Tuning an antibody against a heavy-metal-associated domain

The starting design is an antibody Fv whose heavy-chain loops lie along the strands and against a helix of its target, a heavy-metal-associated domain-containing protein from Chitinibacteraceae. All structures and binding effects here come from computation, not measurement.

The target reads: MYSLKVTQIGCGSCVAKINNALKALDGSAEIAIDRLAGIIQVKSDAALDEIRMKLNQIGYPTTVV

The starting design reads: VH: QVQLVQSGAEVKKPGASVKVSCKASGYTFTLIIIHWVRQAPGQGLEWMGWINLNTGETNFAQIFQGRVTLTRDTSISTAYMDLNRLKSDDTAVYYCARMTLILLPHGYVYEVVWGAGTTVTVSS VL: DIQMTQSPSSLSASVGDRVTITCQASQDVNDALNWYQQQPGKAPKLLIYDADNLQTGVPSRFSGSGSGTDFTFTISSLQPEDIGTYYCQQGRRGITFGGGTKLEIK

Binder residues carry H: or L: for the heavy or light chain, while target residues have no prefix. Numbering is sequential along each chain. In CDR-H3, H:Leu101 and H:Leu103 form backbone hydrogen bonds with Ile33 and Ile31. CDR-H1 rests on Gln41, and the light chain meets the loops bearing Cys11 and Arg35. Each mutant is built on and compared with the baseline, the best design so far.

Do glutamine in place of H:Leu104 and proline in place of H:Tyr108 improve or spoil binding? They are predicted to spoil it badly. H:Leu104's backbone bonds to Asn19 and Lys23 disappear, as do H:Tyr108's contact with Val15 and H:Gly107's bond to Asn19. CDR-H3 seems to lose its hold on the helix, though either mutation could be responsible.

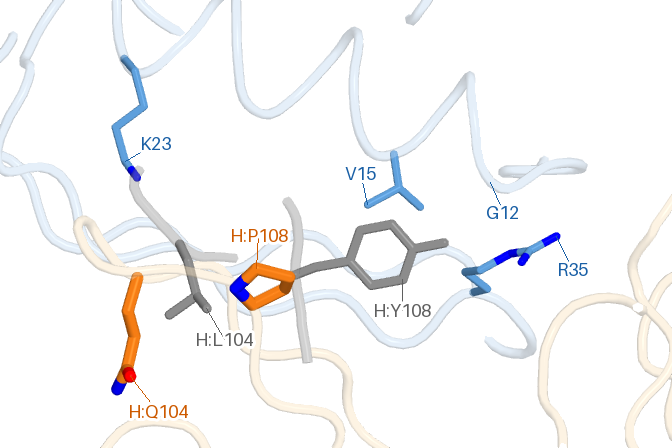
Glutamine at H:104 and proline at H:108 near Val15 and Lys23, with old side chains gray, new ones orange and target residues blue. Dashes in these pictures mark polar contacts in a single prediction; only those that persist from model to model count as bonds in the text.

Should tyrosine in place of H:Thr55, with histidine in place of H:Tyr108, bind worse than the baseline? Yes, the prediction is worse. The new CDR-H2 tyrosine settles against Val65, but histidine leaves Val15 and H:Leu104 loses its helix bonds. The peripheral gain apparently cannot cover these losses.

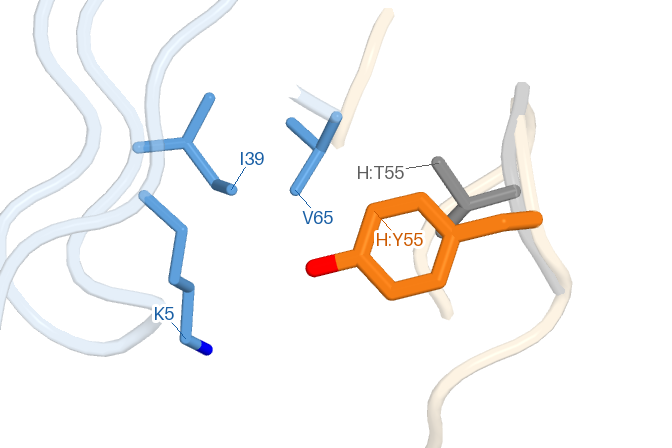
Tyrosine at H:55 with Lys5, Ile39 and Val65.

Are methionine in place of H:His35 and serine in place of L:Val29 a help, a hindrance or neither? A predicted hindrance. Methionine cannot keep histidine's hydrogen bond to Asp34 and only grazes Leu36, while serine gives up a faint contact with Gly10.

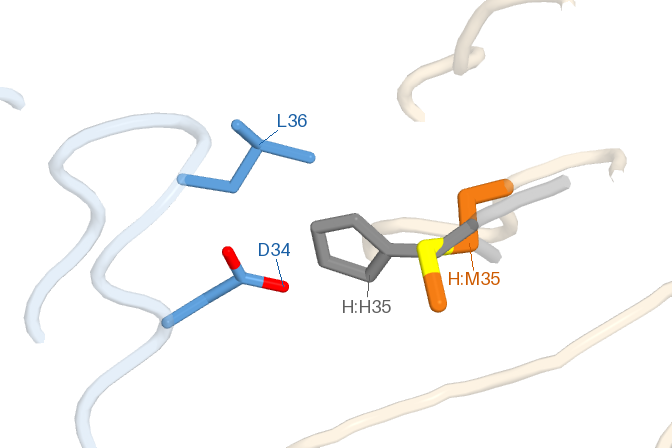
Methionine at H:35 with Asp34 and Leu36.

What does asparagine in place of L:Asp50 do to binding? It is expected to weaken it. This CDR-L2 residue's salt bridge with Arg35 becomes a neutral hydrogen bond. L:Asp31 picks up a bridge to the arginine, yet the charge seems more useful at L:50.

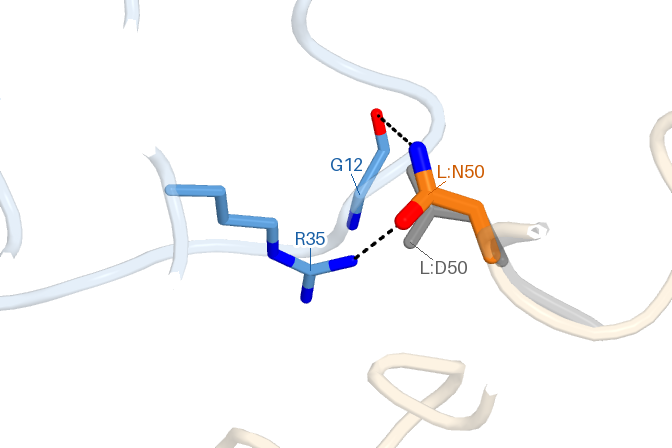
Asparagine at L:50 with Gly12 and Arg35, the old binder laid onto the new pose.

Would leucine in place of H:Tyr108 and phenylalanine in place of L:Asp31 fall below the baseline? Yes, as modelled. Leucine misses Val15, and phenylalanine keeps neither the contact with Cys11 nor the hydrogen bond to Gly12's backbone. Both are hydrophobic, but neither finds a steady partner.

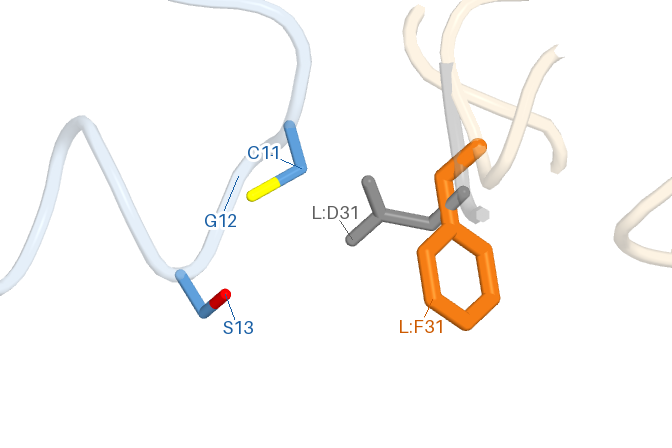
Phenylalanine at L:31 with Cys11, Gly12 and Ser13.

What is the verdict on leucine in place of H:Tyr110? A predicted help, and it joins the baseline. Neither side chain at this CDR-H3 position steadily touches the target, and H:His35 even loses its bond to Asp34, so that bond looks dispensable. The contacts do not explain the gain.

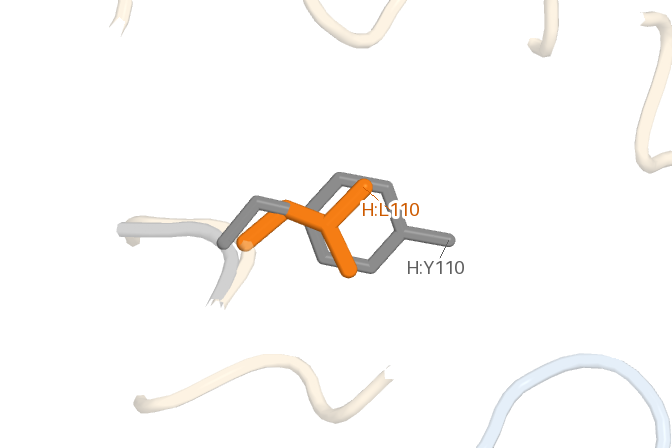
Leucine at H:110, with no target residue close enough to draw.

Do isoleucine in place of H:Phe29 and arginine in place of H:Leu101 strengthen or weaken binding? The computed binding is far weaker. Isoleucine loses the ring's contacts with Met1 and Glu30. Arginine keeps the backbone bond to Ile33 but brings a positive charge close to Arg35. Lost packing and repulsion are both plausible causes.

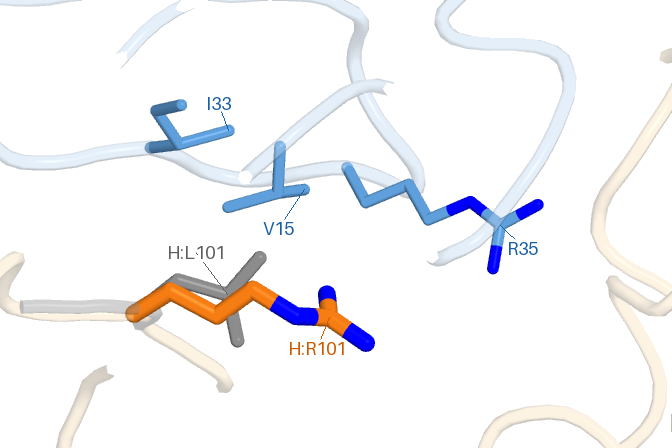
Arginine at H:101 with Val15, Ile33 and Arg35.

Should we expect worse binding from serine in place of H:Thr30 and asparagine in place of H:Leu31? No, it should be better, and both are carried forward. Both keep their backbone bonds to Gln41, although serine drops threonine's additional hydrogen bond, and asparagine still lies against Ile39 and Gln41. A polar residue may suit this partly polar surface, but the contacts show no clear cause.

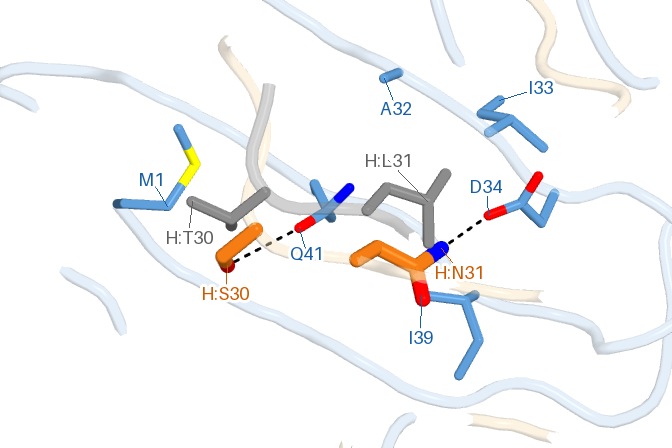
Serine at H:30 and asparagine at H:31 near Ile39 and Gln41.

Do leucine in place of H:Thr100 and glutamine in place of L:Gly94 help or hinder? They help in the prediction, and both enter the baseline. Where threonine only brushed the strand, the longer leucine packs against Ala32, Ile33 and Asp34. Glutamine, like glycine, hardly reaches Leu36, and H:Asn31 gains a hydrogen bond to Ser3. The fuller packing is a likely contributor, though leucine is not tested alone.

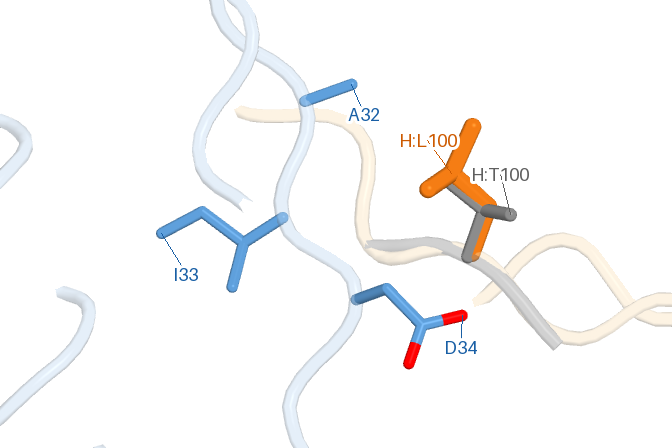
Leucine at H:100 with Ala32, Ile33 and Asp34.

Is binding improved or spoiled by leucine in place of L:Ala32 and threonine in place of L:Arg93? Neither, by the prediction, so the baseline stays. Leucine fits more closely against Gly10, Cys11 and Arg35, while L:93 remains at the fringe of Leu36. More contact need not mean a better design.

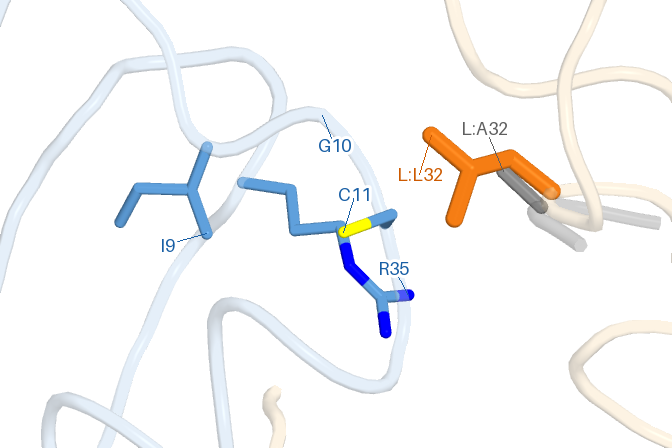
Leucine at L:32 with Gly10, Cys11 and Arg35.

Does the mutant with valine in place of H:His35 and tyrosine in place of L:Asp50 bind worse? Yes, it is expected to. Valine loses a slight touch on Leu36, and tyrosine leans on Arg35 without offering a countercharge. As with asparagine at L:50, a substitute bridge from L:Asp31 appears not to compensate.

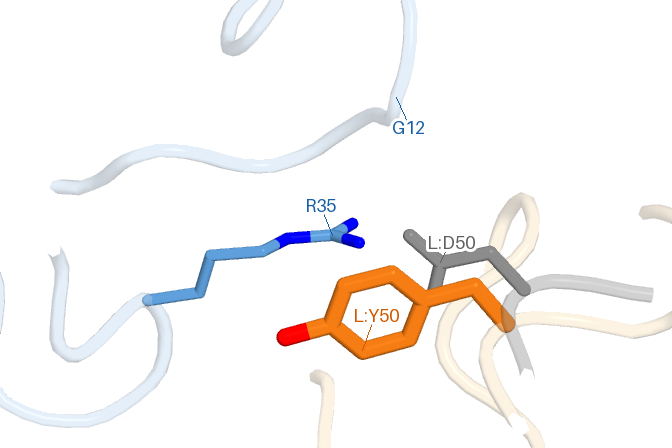
Tyrosine at L:50 with Gly12 and Arg35.

How should we judge tyrosine in place of H:Phe29 together with glutamine in place of H:Tyr108? As a predicted hindrance. The added hydroxyl bonds to Glu30, but the ring's packing against Glu30 and Ile31 goes. Glutamine abandons Gly12 and Val15, so the blame cannot be fixed on either site.

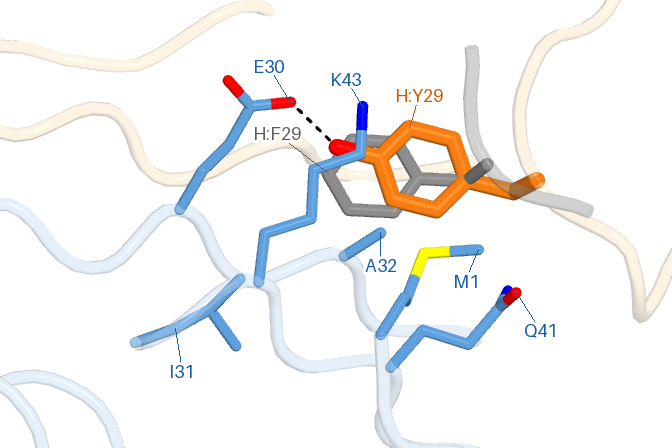
Tyrosine at H:29 with Met1, Glu30, Ile31 and Lys43.

Which way does alanine in place of H:Thr28 move binding? Computed binding hardly moves, and threonine stays. This CDR-H1 position bonds to Lys43 through its backbone, which alanine supplies equally well.

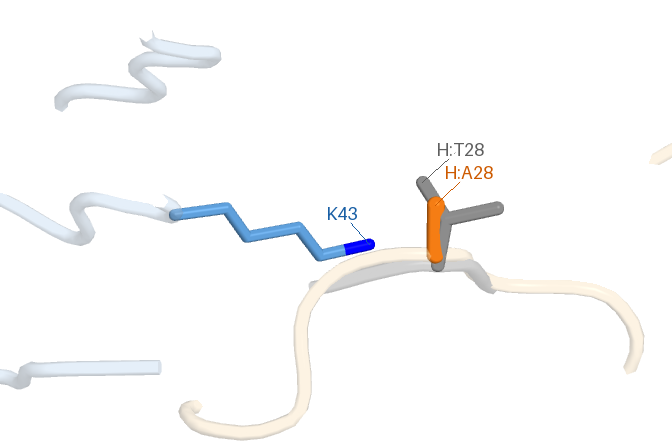
Alanine at H:28 with Lys43.

Are valine in place of H:Ile102 and isoleucine in place of H:Leu103 likely to bind worse than the baseline? Yes, the model has them worse. H:102 still just skims the strand. Isoleucine keeps the backbone bond to Ile31 but loses Val15 and Ile33, and H:Leu104's helix bonds vanish. Branching closer to the backbone probably fills the space between helix and strand less well.

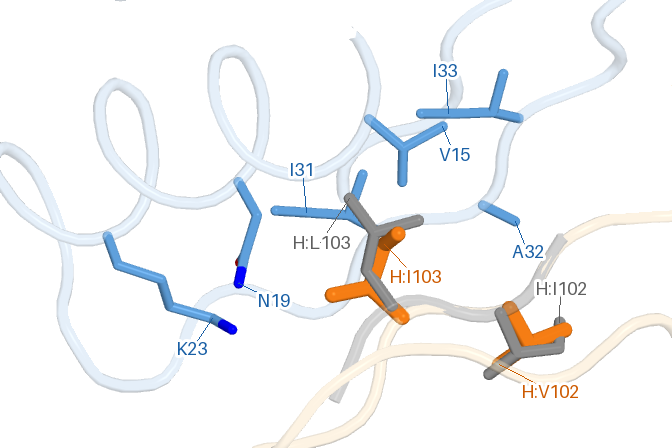
Valine at H:102 and isoleucine at H:103 with Val15, Asn19, Ile31 and Ile33.

Are aspartate in place of H:Asn31 and proline in place of H:Ile102 helpful, harmful or neutral? Very harmful in the prediction, which yields no reliable pose, so any explanation is tentative. Aspartate puts a charge where asparagine met Ser3, Ile39 and Gln41, and proline could distort the backbone between the two strand-pairing leucines.

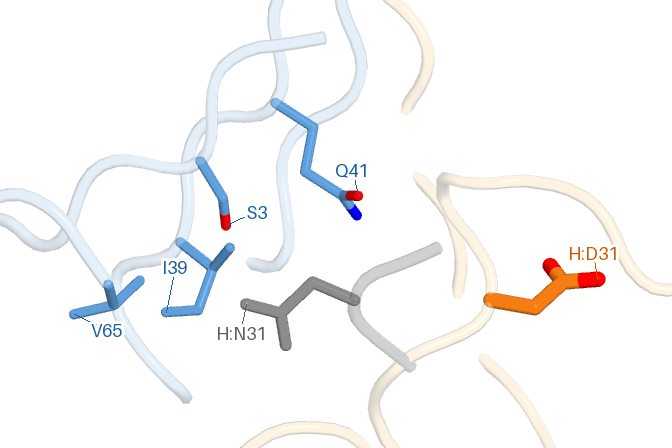
Aspartate at H:31 with Ser3, Ile39 and Gln41, the mutant laid onto the earlier design's pose.

With proline in place of H:Leu100 and proline in place of L:Ile95, does the antibody's hold on the target tighten or loosen? It is computed to loosen greatly. L:Pro95 still packs against Leu36, but H:Pro100 retains only a faint contact with Ile33, and CDR-H1 loses backbone bonds to Gln41 and Lys43. The rigid rings may shift how the loops sit.

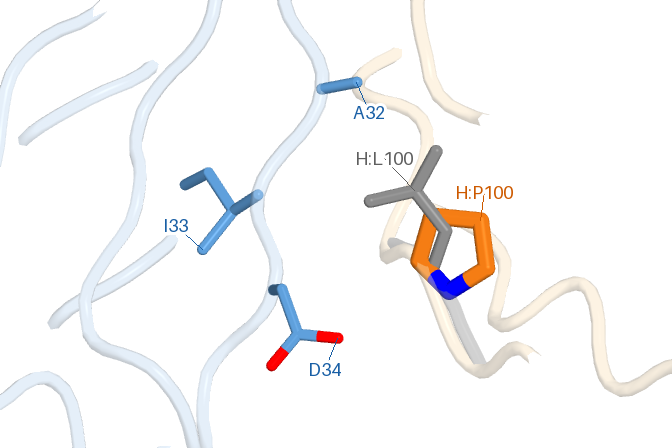
Proline at H:100 with Ala32, Ile33 and Asp34.

Should aspartate in place of L:Gly91 bind worse than the baseline? No, it is predicted to bind about the same, and it is not kept. This CDR-L3 position goes from scarcely touching the target to forming a salt bridge with Arg35 and packing against Leu36. Perhaps the arginine, already paired with L:Asp50, gains little from another acid.

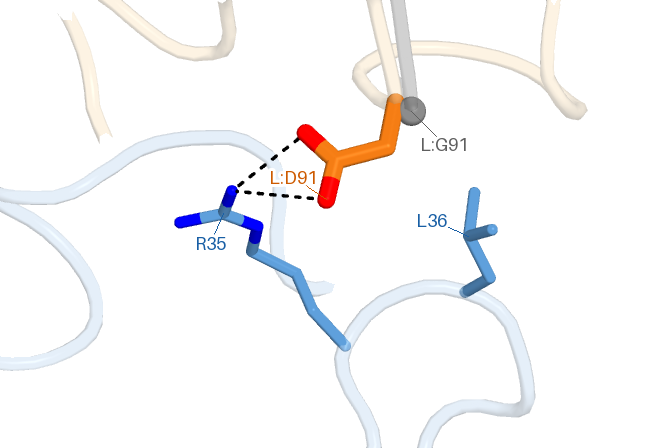
Aspartate at L:91 with Arg35 and Leu36.

Is tryptophan in place of H:Tyr108 a help or a hindrance? A large predicted hindrance. Tyrosine covers Gly12 and Val15, whereas tryptophan reaches Val15, Asn19, Ile31 and Ile33, the very residues H:Leu103 occupies. H:Leu103 loses Val15 and H:Leu101 loses Arg35, suggesting that the larger ring crowds its neighbours.

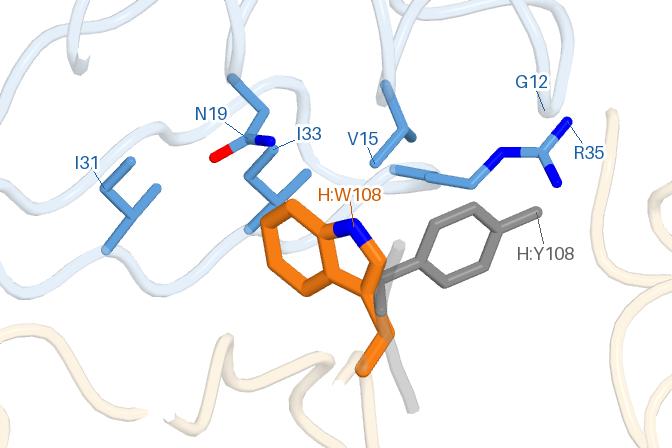
Tryptophan at H:108 with Val15, Asn19, Ile31 and Ile33.

The best design overall carries H:Ser30, H:Asn31, H:Leu100, H:Leu110 and L:Gln94. It is predicted to bind far better than the starting design, with a confidently modelled interface.

Its sequence reads: VH: QVQLVQSGAEVKKPGASVKVSCKASGYTFSNIIIHWVRQAPGQGLEWMGWINLNTGETNFAQIFQGRVTLTRDTSISTAYMDLNRLKSDDTAVYYCARMLLILLPHGYVLEVVWGAGTTVTVSS VL: DIQMTQSPSSLSASVGDRVTITCQASQDVNDALNWYQQQPGKAPKLLIYDADNLQTGVPSRFSGSGSGTDFTFTISSLQPEDIGTYYCQQGRRQITFGGGTKLEIK

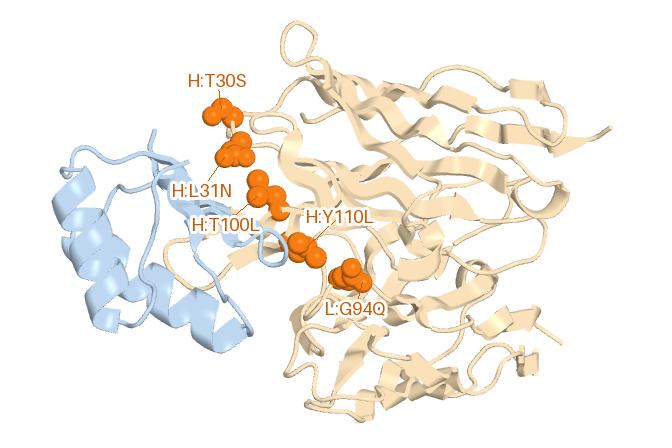
The final complex, with the target pale blue, the binder pale orange and side chains that differ from the start as orange spheres.

For this target, the predictions favor a CDR-H3 that pairs its backbone with Ile31 and Ile33, packs leucines at H:100, H:101 and H:103, and holds Asn19 and Lys23 through backbone bonds. Tyrosine suits H:108, where smaller replacements lose Val15 and tryptophan seems to crowd the loop. In CDR-H1, they favor phenylalanine at H:29, serine with asparagine at H:30 and H:31, and intact backbone bonds to Gln41 and Lys43. Arg35 is best met by aspartate at L:50, and leucine at H:110 helps without a steady contact.

The predictions disfavor neutralizing L:50 or enlarging H:108. Judging from paired mutations, they also warn against prolines in CDR-H3, isoleucine at H:103 and positive charge beside Arg35. Extra light-chain contacts around Cys11 and Arg35 bring no predicted gain.